Changing a Nanobody Against Glucosamine 6-Phosphate N-Acetyltransferase, Variant by Variant

Target, glucosamine 6-phosphate N-acetyltransferase (possibly one domain of it): MEYKVVLGDWDSLQPPARLVRDEVFIQEQKVPVEEEWDDMDKECLHAVAYDKNGETLGTARLLPDGHIGRMAVRKIGRGFGVGGAMLKLLILQAKERGHKEVVLSAQIHAEKFYTRHGFVREGEEYMDAGIPHVQMRHVFV
Starting binder, a nanobody, numbered sequentially along the chain: QVQLQESGGGLVQPGGSLRLSCAASGTTGSTDFMGWYRQAPGKERELVASIFGDNVFVYAESVEGRFTISRDNVKNTLYLQMNSLKPEDTAMYYCRDFIEGSWGQGTQVTVSS

Structure prediction before any mutation:
Amino acid sequence: MEYKVVLGDWDSLQPPARLVRDEVFIQEQKVPVEEEWDDMDKECLHAVAYDKNGETLGTARLLPDGHIGRMAVRKIGRGFGVGGAMLKLLILQAKERGHKEVVLSAQIHAEKFYTRHGFVREGEEYMDAGIPHVQMRHVFV
Amino acid sequence: QVQLQESGGGLVQPGGSLRLSCAASGTTGSTDFMGWYRQAPGKERELVASIFGDNVFVYAESVEGRFTISRDNVKNTLYLQMNSLKPEDTAMYYCRDFIEGSWGQGTQVTVSS
Repeated sequence: MEYKVVLGDWDSLQPPARLVRDEVFIQEQKVPVEEEWDDMDKECLHAVAYDKNGETLGTARLLPDGHIGRMAVRKIGRGFGVGGAMLKLLILQAKERGHKEVVLSAQIHAEKFYTRHGFVREGEEYMDAGIPHVQMRHVFV
Repeated sequence: QVQLQESGGGLVQPGGSLRLSCAASGTTGSTDFMGWYRQAPGKERELVASIFGDNVFVYAESVEGRFTISRDNVKNTLYLQMNSLKPEDTAMYYCRDFIEGSWGQGTQVTVSS
């Protein structure tokens, strides 16, 4: 599958990012609406993935402090490396900002995915929005 | 070690077009992991567009729909087609190889009436 990733701010990418998060986090994973949205989106660099026909496939964000979050891929986009492409791209952006590392809160079921991309688990598991999570860190060499 | 040479910059009026080229030599690298960056005066260098493997194309939102990145693997050359140029696109444009992290010397694009 060929796909395009667009990078931009919240003003530009809010509609497609909201579509993906609503479908994946709220509808599929049953995250409470009030826990999905925060004030940080306006401060973030966002990635949105599209297929060749313009269909939205996924989204992720990079916070000013080097946290990556809100990584979501719609069912129609799964199995094609879309999440990995967005993740690698945001890591590249973090490196270019001068960050020495990136950090994220991984849902436990996605831990192996992040491990393949150089993240290492740290600390204890915890619940967030009813889903078990663990912090993971990728230190740049 | 990879060497990168940009060309195709110049002065153009708003609404015009330019095509940038980046010839890569001295590398075992691939145009599948290269990109274009730009730096306007007083600003940070920013990603404009990149190729990220065989099937992933990346664009900054500010250029999406106007700029098209492409490659010629036979010539080992990366291209950036820039259409509907705006004064805000005025910058030094750099080619970058993501495998070794090498940069070209840059080519100036100036969009002015």

All the structures and outcomes described here were computed, and none has been checked against an experiment.

The first variant carried one substitution, F57H, in the binder's CDR2. In the parent, the side chain of F57 packed against the target's E2, while its backbone hydrogen-bonded with the backbones of the target's Y3 and V5. Predicted affinity was greatly decreased relative to the parent. The model no longer gave a reliable placement for H57, so there were no new contacts to read. Histidine is smaller and more polar than phenylalanine, which may have weakened the packing. The starting design stayed the parent.

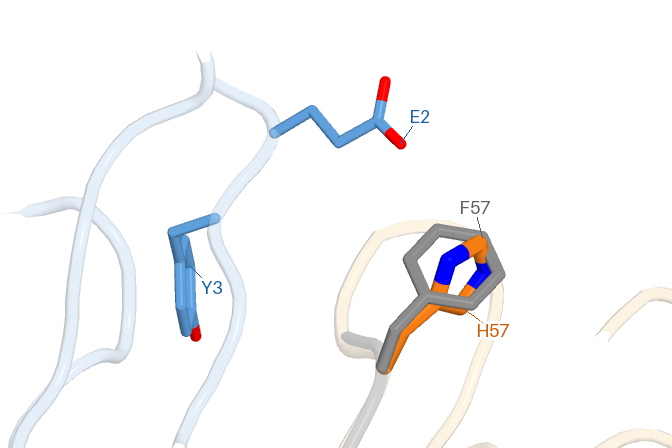
Binder substitution F57H beside the target's E2 and Y3, with the old side chain in gray, the new one in orange and the target's residues in blue. In every panel, a dashed line is a polar contact in that particular model; the text follows the consensus of the predictions, so the two can differ.

The next variant joined two substitutions, G29A/F98I. Binder residue G29, in CDR1, had no lasting contact with the target; F98, in CDR3, packed on the target's L92. According to the prediction, G29A/F98I made the binder much better at holding the target. A29 still made no lasting contact, and I98 kept the packing on L92. A compact aliphatic side chain may have suited that leucine better than the ring did, but the two changes were not separated here. Both were carried forward in the new parent.

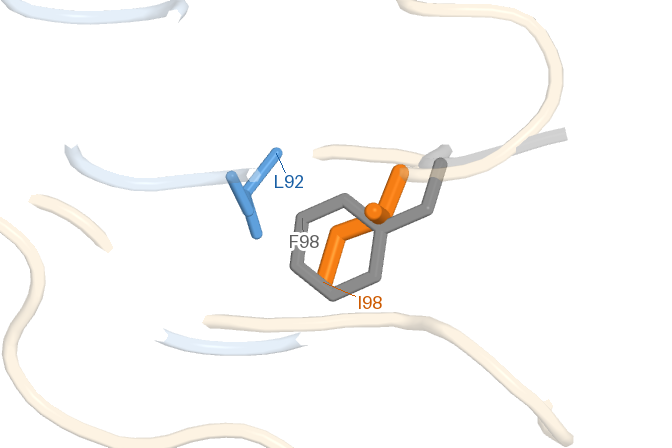
Binder substitution F98I beside the target's L92.

M34I/V58I followed. The binder's M34, in CDR1, had no steady contact with the target, while V58, in CDR2, packed on the target's L7 and L89. Basically, the pair pushed predicted binding sharply downward. Neither new residue could be placed with confidence. Both substitutions were conservative exchanges of one hydrophobic side chain for another, and this variant alone could not show which did the harm. The parent was unchanged.

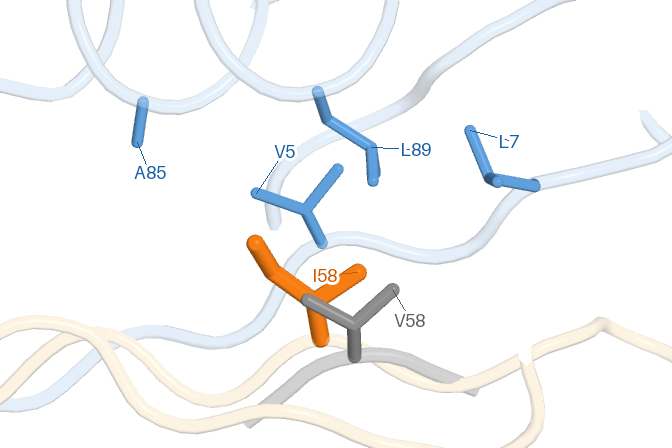
Binder substitution V58I, from the variant M34I/V58I, beside the target's V5, L7, A85 and L89.

V58W tested the same CDR2 position with a much larger side chain, again replacing the valine that packed on the target's L7 and L89. The predicted verdict was strongly destabilizing for binding. No trustworthy position for W58 emerged. The likely reason was size: tryptophan is far bulkier than valine, and the space near those two leucines may have been limited. The parent kept V58.

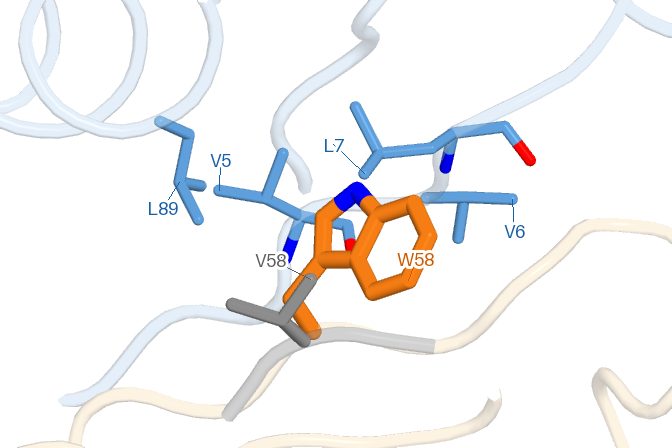
Binder substitution V58W, laid onto the earlier design's pose, beside the target's V5, V6, L7 and L89.

V58I was then made alone, with the binder's M34 left intact. The residue being replaced was the same valine, packed on the target's L7 and L89. The predicted affinity showed a large decline from the parent. I58 had no dependable placement either. The substitution was therefore enough by itself to cause a large loss in this parent, perhaps because even a slightly larger side chain fitted poorly. V58 remained.

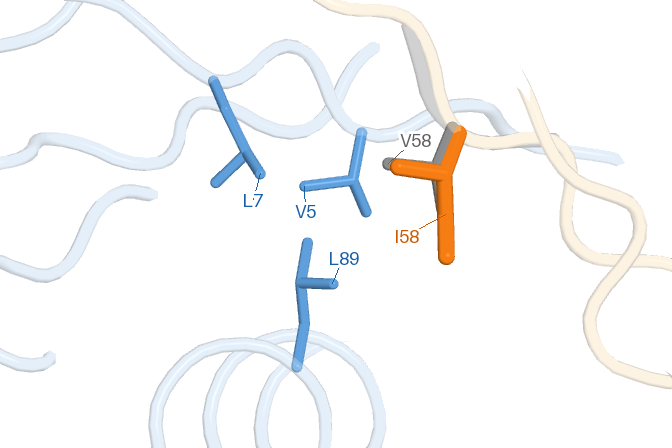
Binder substitution V58I, made alone, beside the target's V5, L7 and L89.

F52L moved to another CDR2 position. In the parent, binder residue F52 packed on the target's K88 and L89. Relative to the parent, F52L seemed to disfavor complex formation strongly in the prediction. L52 kept only a slight contact with L89 and none with K88. Leucine is smaller than phenylalanine, so it probably covered less of the target's helix. F52 was retained.

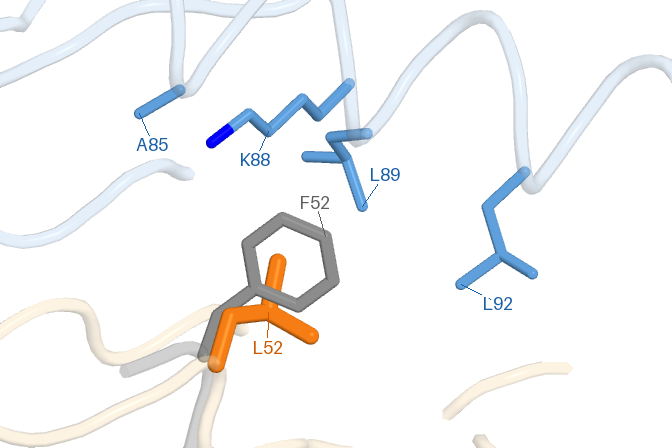
Binder substitution F52L beside the target's A85, K88, L89 and L92.

V56T/F57L changed two neighbors in CDR2. The binder's V56 had packed on the target's Y3 and A85; F57 had packed on E2 and made its backbone hydrogen bonds with Y3 and V5. Predicted affinity was again greatly decreased relative to the parent. Neither T56 nor L57 settled into a credible position. Threonine brought polarity and leucine gave up an aromatic ring, and either change could have contributed. The parent stood.

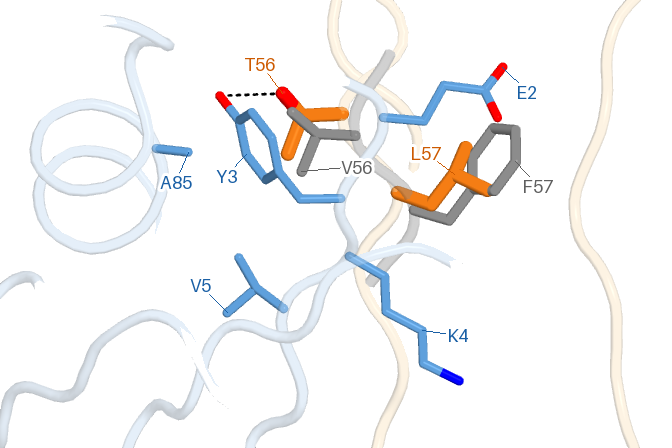
Binder substitutions V56T and F57L beside the target's E2, Y3, K4, V5 and A85.

F52L/V58I combined two substitutions already seen singly. The binder's F52 still packed on the target's K88 and L89, and V58 on L7 and L89. According to the prediction, the pair made the binder much worse at holding the target. Neither side chain had a clear placement. This agreed with the separate results in the same parent: neither change appeared to rescue the other. Both original residues stayed.

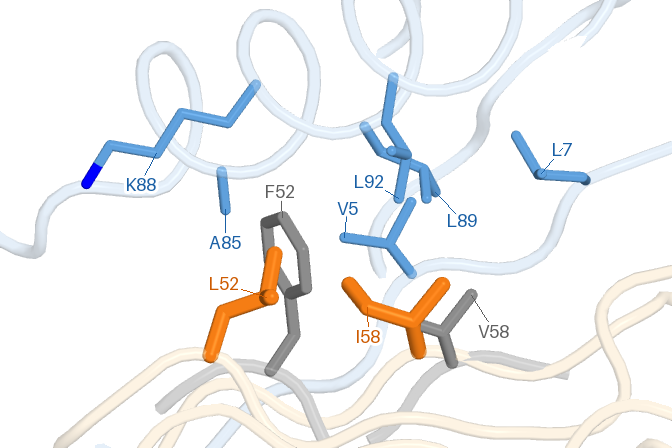
Binder substitutions F52L and V58I beside the target's V5, L7, A85, K88, L89 and L92.

F57G removed the side chain that packed on the target's E2, at the position whose backbone was paired with Y3 and V5. Basically, it pushed predicted binding sharply downward. G57 could not be located reliably. Glycine has no side chain to pack and makes the backbone more flexible, so it may have weakened both kinds of contact. F57 was kept.

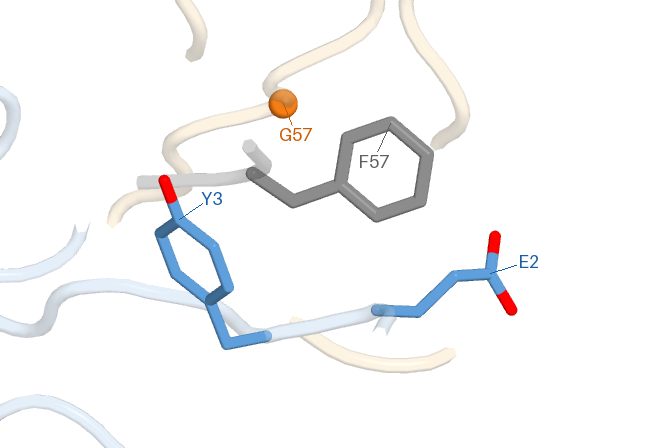
Binder substitution F57G beside the target's E2 and Y3.

F57Y/I98R paired a change in CDR2 with one in CDR3. The binder's F57 held its packing on the target's E2 and its backbone bonds with Y3 and V5; I98 packed on L92. The predicted verdict was strongly destabilizing for binding. Yet Y57 preserved all of the old contacts, and R98 still packed on L92. A positive charge set against a leucine was a plausible cost, but the added hydroxyl of Y57 could not be cleared. The parent went on unchanged.

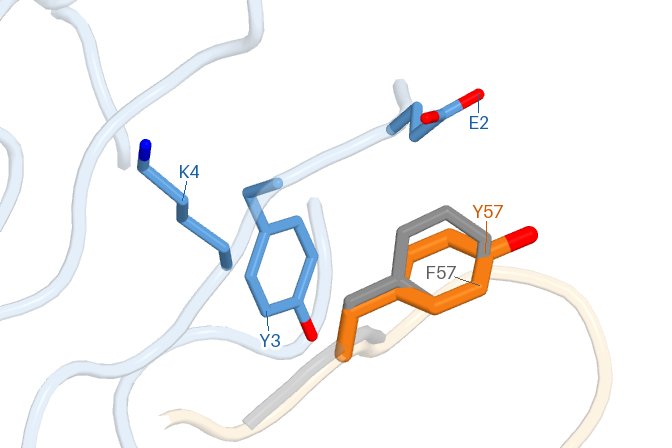
Binder substitution F57Y, from the variant F57Y/I98R, beside the target's E2, Y3 and K4.

F33W enlarged an aromatic residue in the binder's CDR1. F33 had made no lasting contact with the target. The predicted affinity showed a plain improvement over the parent. W33 now packed on the target's K88, L89 and L92, while the binder's F52 lost its packing on L89. The larger aromatic surface probably let CDR1 share in covering the helix. W33 joined A29 and I98 in the new parent.

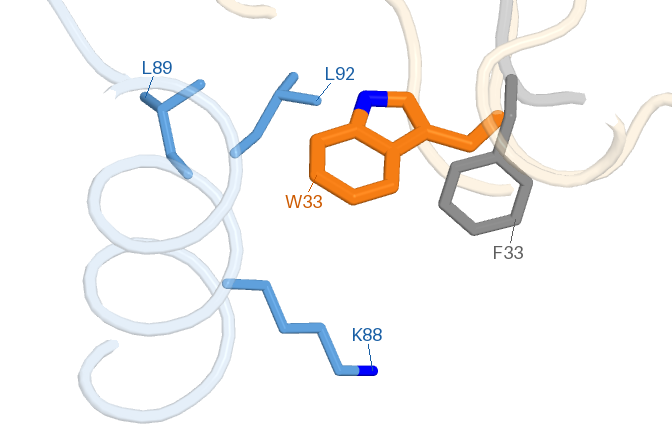
Binder substitution F33W beside the target's K88, L89 and L92.

I98H returned to CDR3, where the binder's I98 packed on the target's L92. Relative to the parent, I98H seemed to disfavor complex formation in the prediction, by a plain margin. H98 still packed on L92, but W33 lost its contact with L89, and Y37 lost its hydrogen bond to the target's E96. Histidine's polarity was probably a poorer match for leucine. I98 stayed.

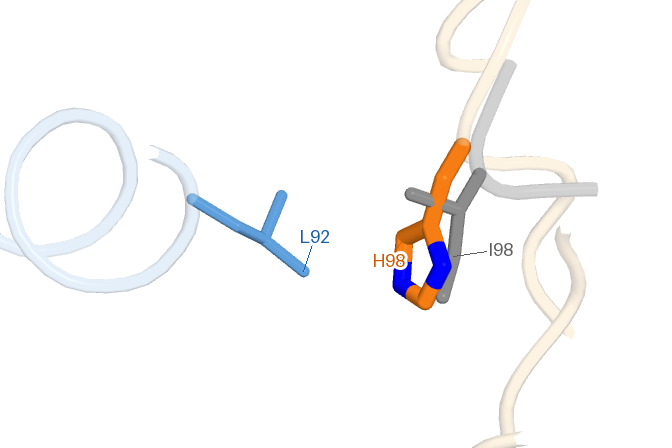
Binder substitution I98H beside the target's L92.

F57T put a small, polar side chain where the binder's F57 packed on the target's E2 and its backbone bonded with Y3 and V5. Predicted affinity was greatly decreased relative to the parent. T57 had no well-defined place in the model. Like histidine and glycine before it, threonine lacked the large nonpolar ring of phenylalanine, which may explain the loss. F57 was kept once more.

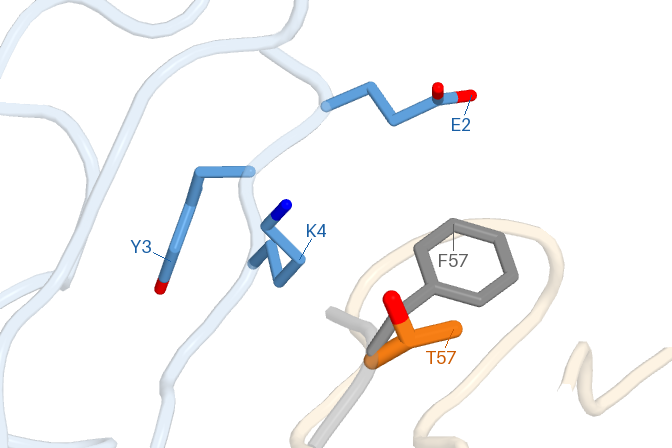
Binder substitution F57T, laid onto the earlier design's pose, beside the target's E2, Y3 and K4.

I98F restored the starting residue at this CDR3 position, now in a binder that also carried W33. I98 had packed on the target's L92. According to the prediction, I98F made the binder much worse at holding the target. F98 also packed on L92, but W33 lost its packing on L89. The bulkier ring may have disturbed the tryptophan's placement. The parent retained I98.

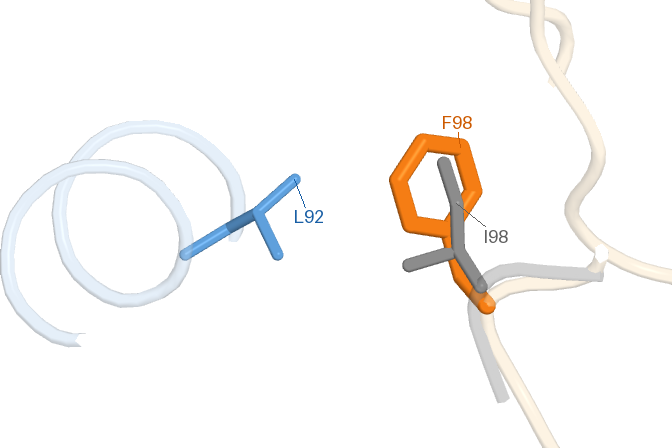
Binder substitution I98F beside the target's L92.

V58Y placed a large aromatic side chain where the binder's V58 packed on the target's L7 and L89. Basically, it pushed predicted binding sharply downward. Y58 nevertheless kept both contacts, while the binder's N55 gained packing on E2 and F57 gained packing on K4. The contacts alone did not explain the loss. V58 was not replaced.

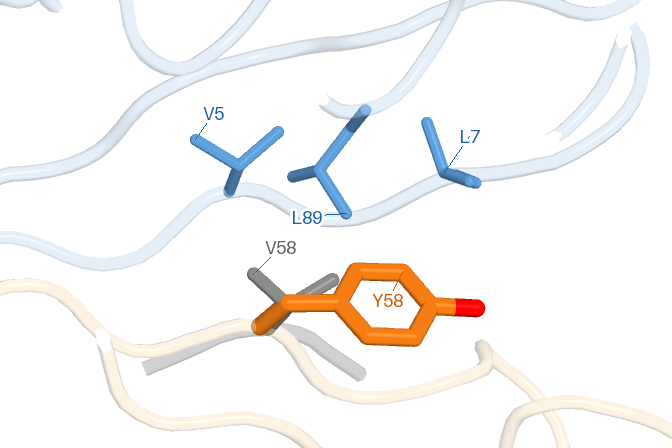
Binder substitution V58Y beside the target's V5, L7 and L89.

F52L was made again, this time in the parent carrying W33. There, the binder's F52 had only marginal contact with the target's K88. The predicted verdict was plainly stabilizing for binding, the reverse of the earlier result. L52 packed on the target's A85, and the binder's V56 gained packing there too. With W33 already covering part of the helix, a smaller side chain at position 52 may have fitted better. L52 was carried forward.

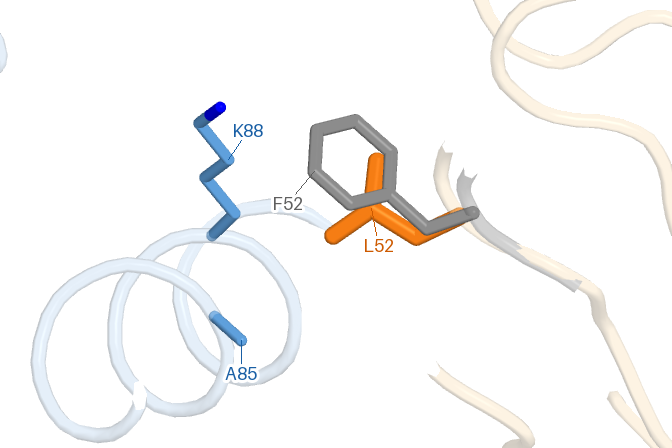
Binder substitution F52L, in the parent carrying W33, beside the target's A85 and K88.

D32P/V58I joined a CDR1 change to a familiar one in CDR2. The binder's D32 made no steady contact with the target; V58 packed on L7 and L89. The predicted affinity showed no clear departure from the parent. P32 remained without a lasting contact, and I58 packed on L89 but not on L7. The altered background may have made isoleucine more tolerable, though D32P could have masked a cost. The parent was kept.

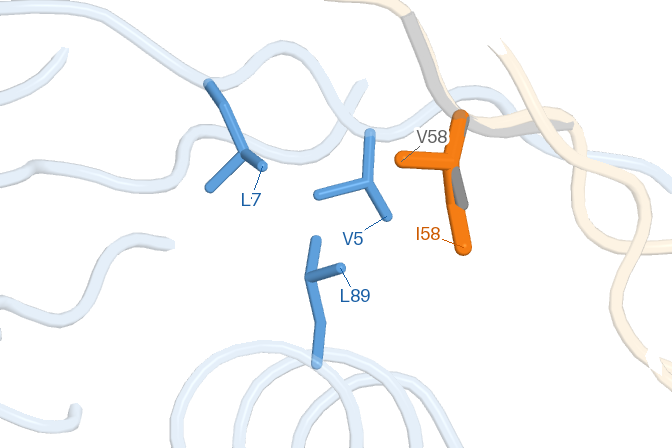
Binder substitution V58I, from the variant D32P/V58I, beside the target's V5, L7 and L89.

The overall best was therefore the variant carrying G29A/F33W/F52L/F98I, predicted to bind far better than the starting design.

Best design: QVQLQESGGGLVQPGGSLRLSCAASGTTASTDWMGWYRQAPGKERELVASILGDNVFVYAESVEGRFTISRDNVKNTLYLQMNSLKPEDTAMYYCRDIIEGSWGQGTQVTVSS

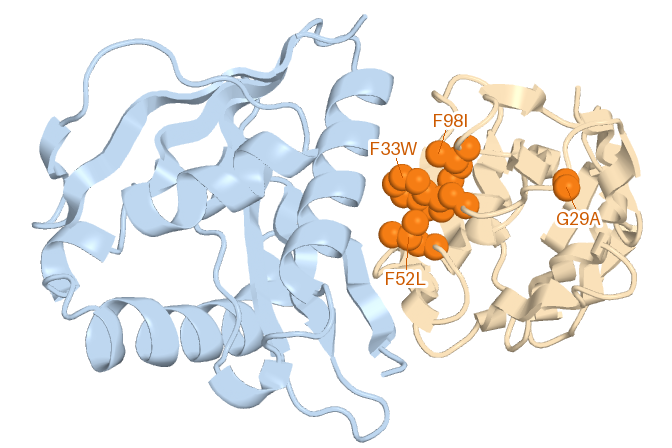
The whole complex, with the target in pale blue, the binder in pale orange and the side chains that differ from the start as orange spheres.

For this target, the predictions favored a binder that covered two neighboring surfaces: the first strand, from M1 to L7, and the helix running from A85 to E96. Along the strand, position 57 of the binder favored phenylalanine. Histidine, glycine and threonine each failed there alone, while leucine and tyrosine were tried only in company, so their own effects stayed uncertain. Position 58 favored valine, against L7 and L89. Tryptophan and tyrosine were costly, and isoleucine was costly in the earlier parent but tolerated later beside D32P. Valine at 56 packed well on Y3 and A85, though threonine was never tested there alone.

On the helix, the predictions favored tryptophan at position 33, spread over K88, L89 and L92, and isoleucine at 98, against L92. Histidine and phenylalanine at 98 both did worse; arginine failed only alongside F57Y. Position 52 depended on its surroundings: phenylalanine served better before W33 was present, leucine afterward.

Some contacts were never tested by substitution, but their chemistry made sense to preserve: the binder's E64 paired with the target's K4, its R96 with E96, and its N55, Y59 and E61 hydrogen-bonded along the strand. The predictions advised against polar or missing side chains at 57 and large aromatic ones at 58. They also favored retesting a rejected substitution once a neighboring residue had changed.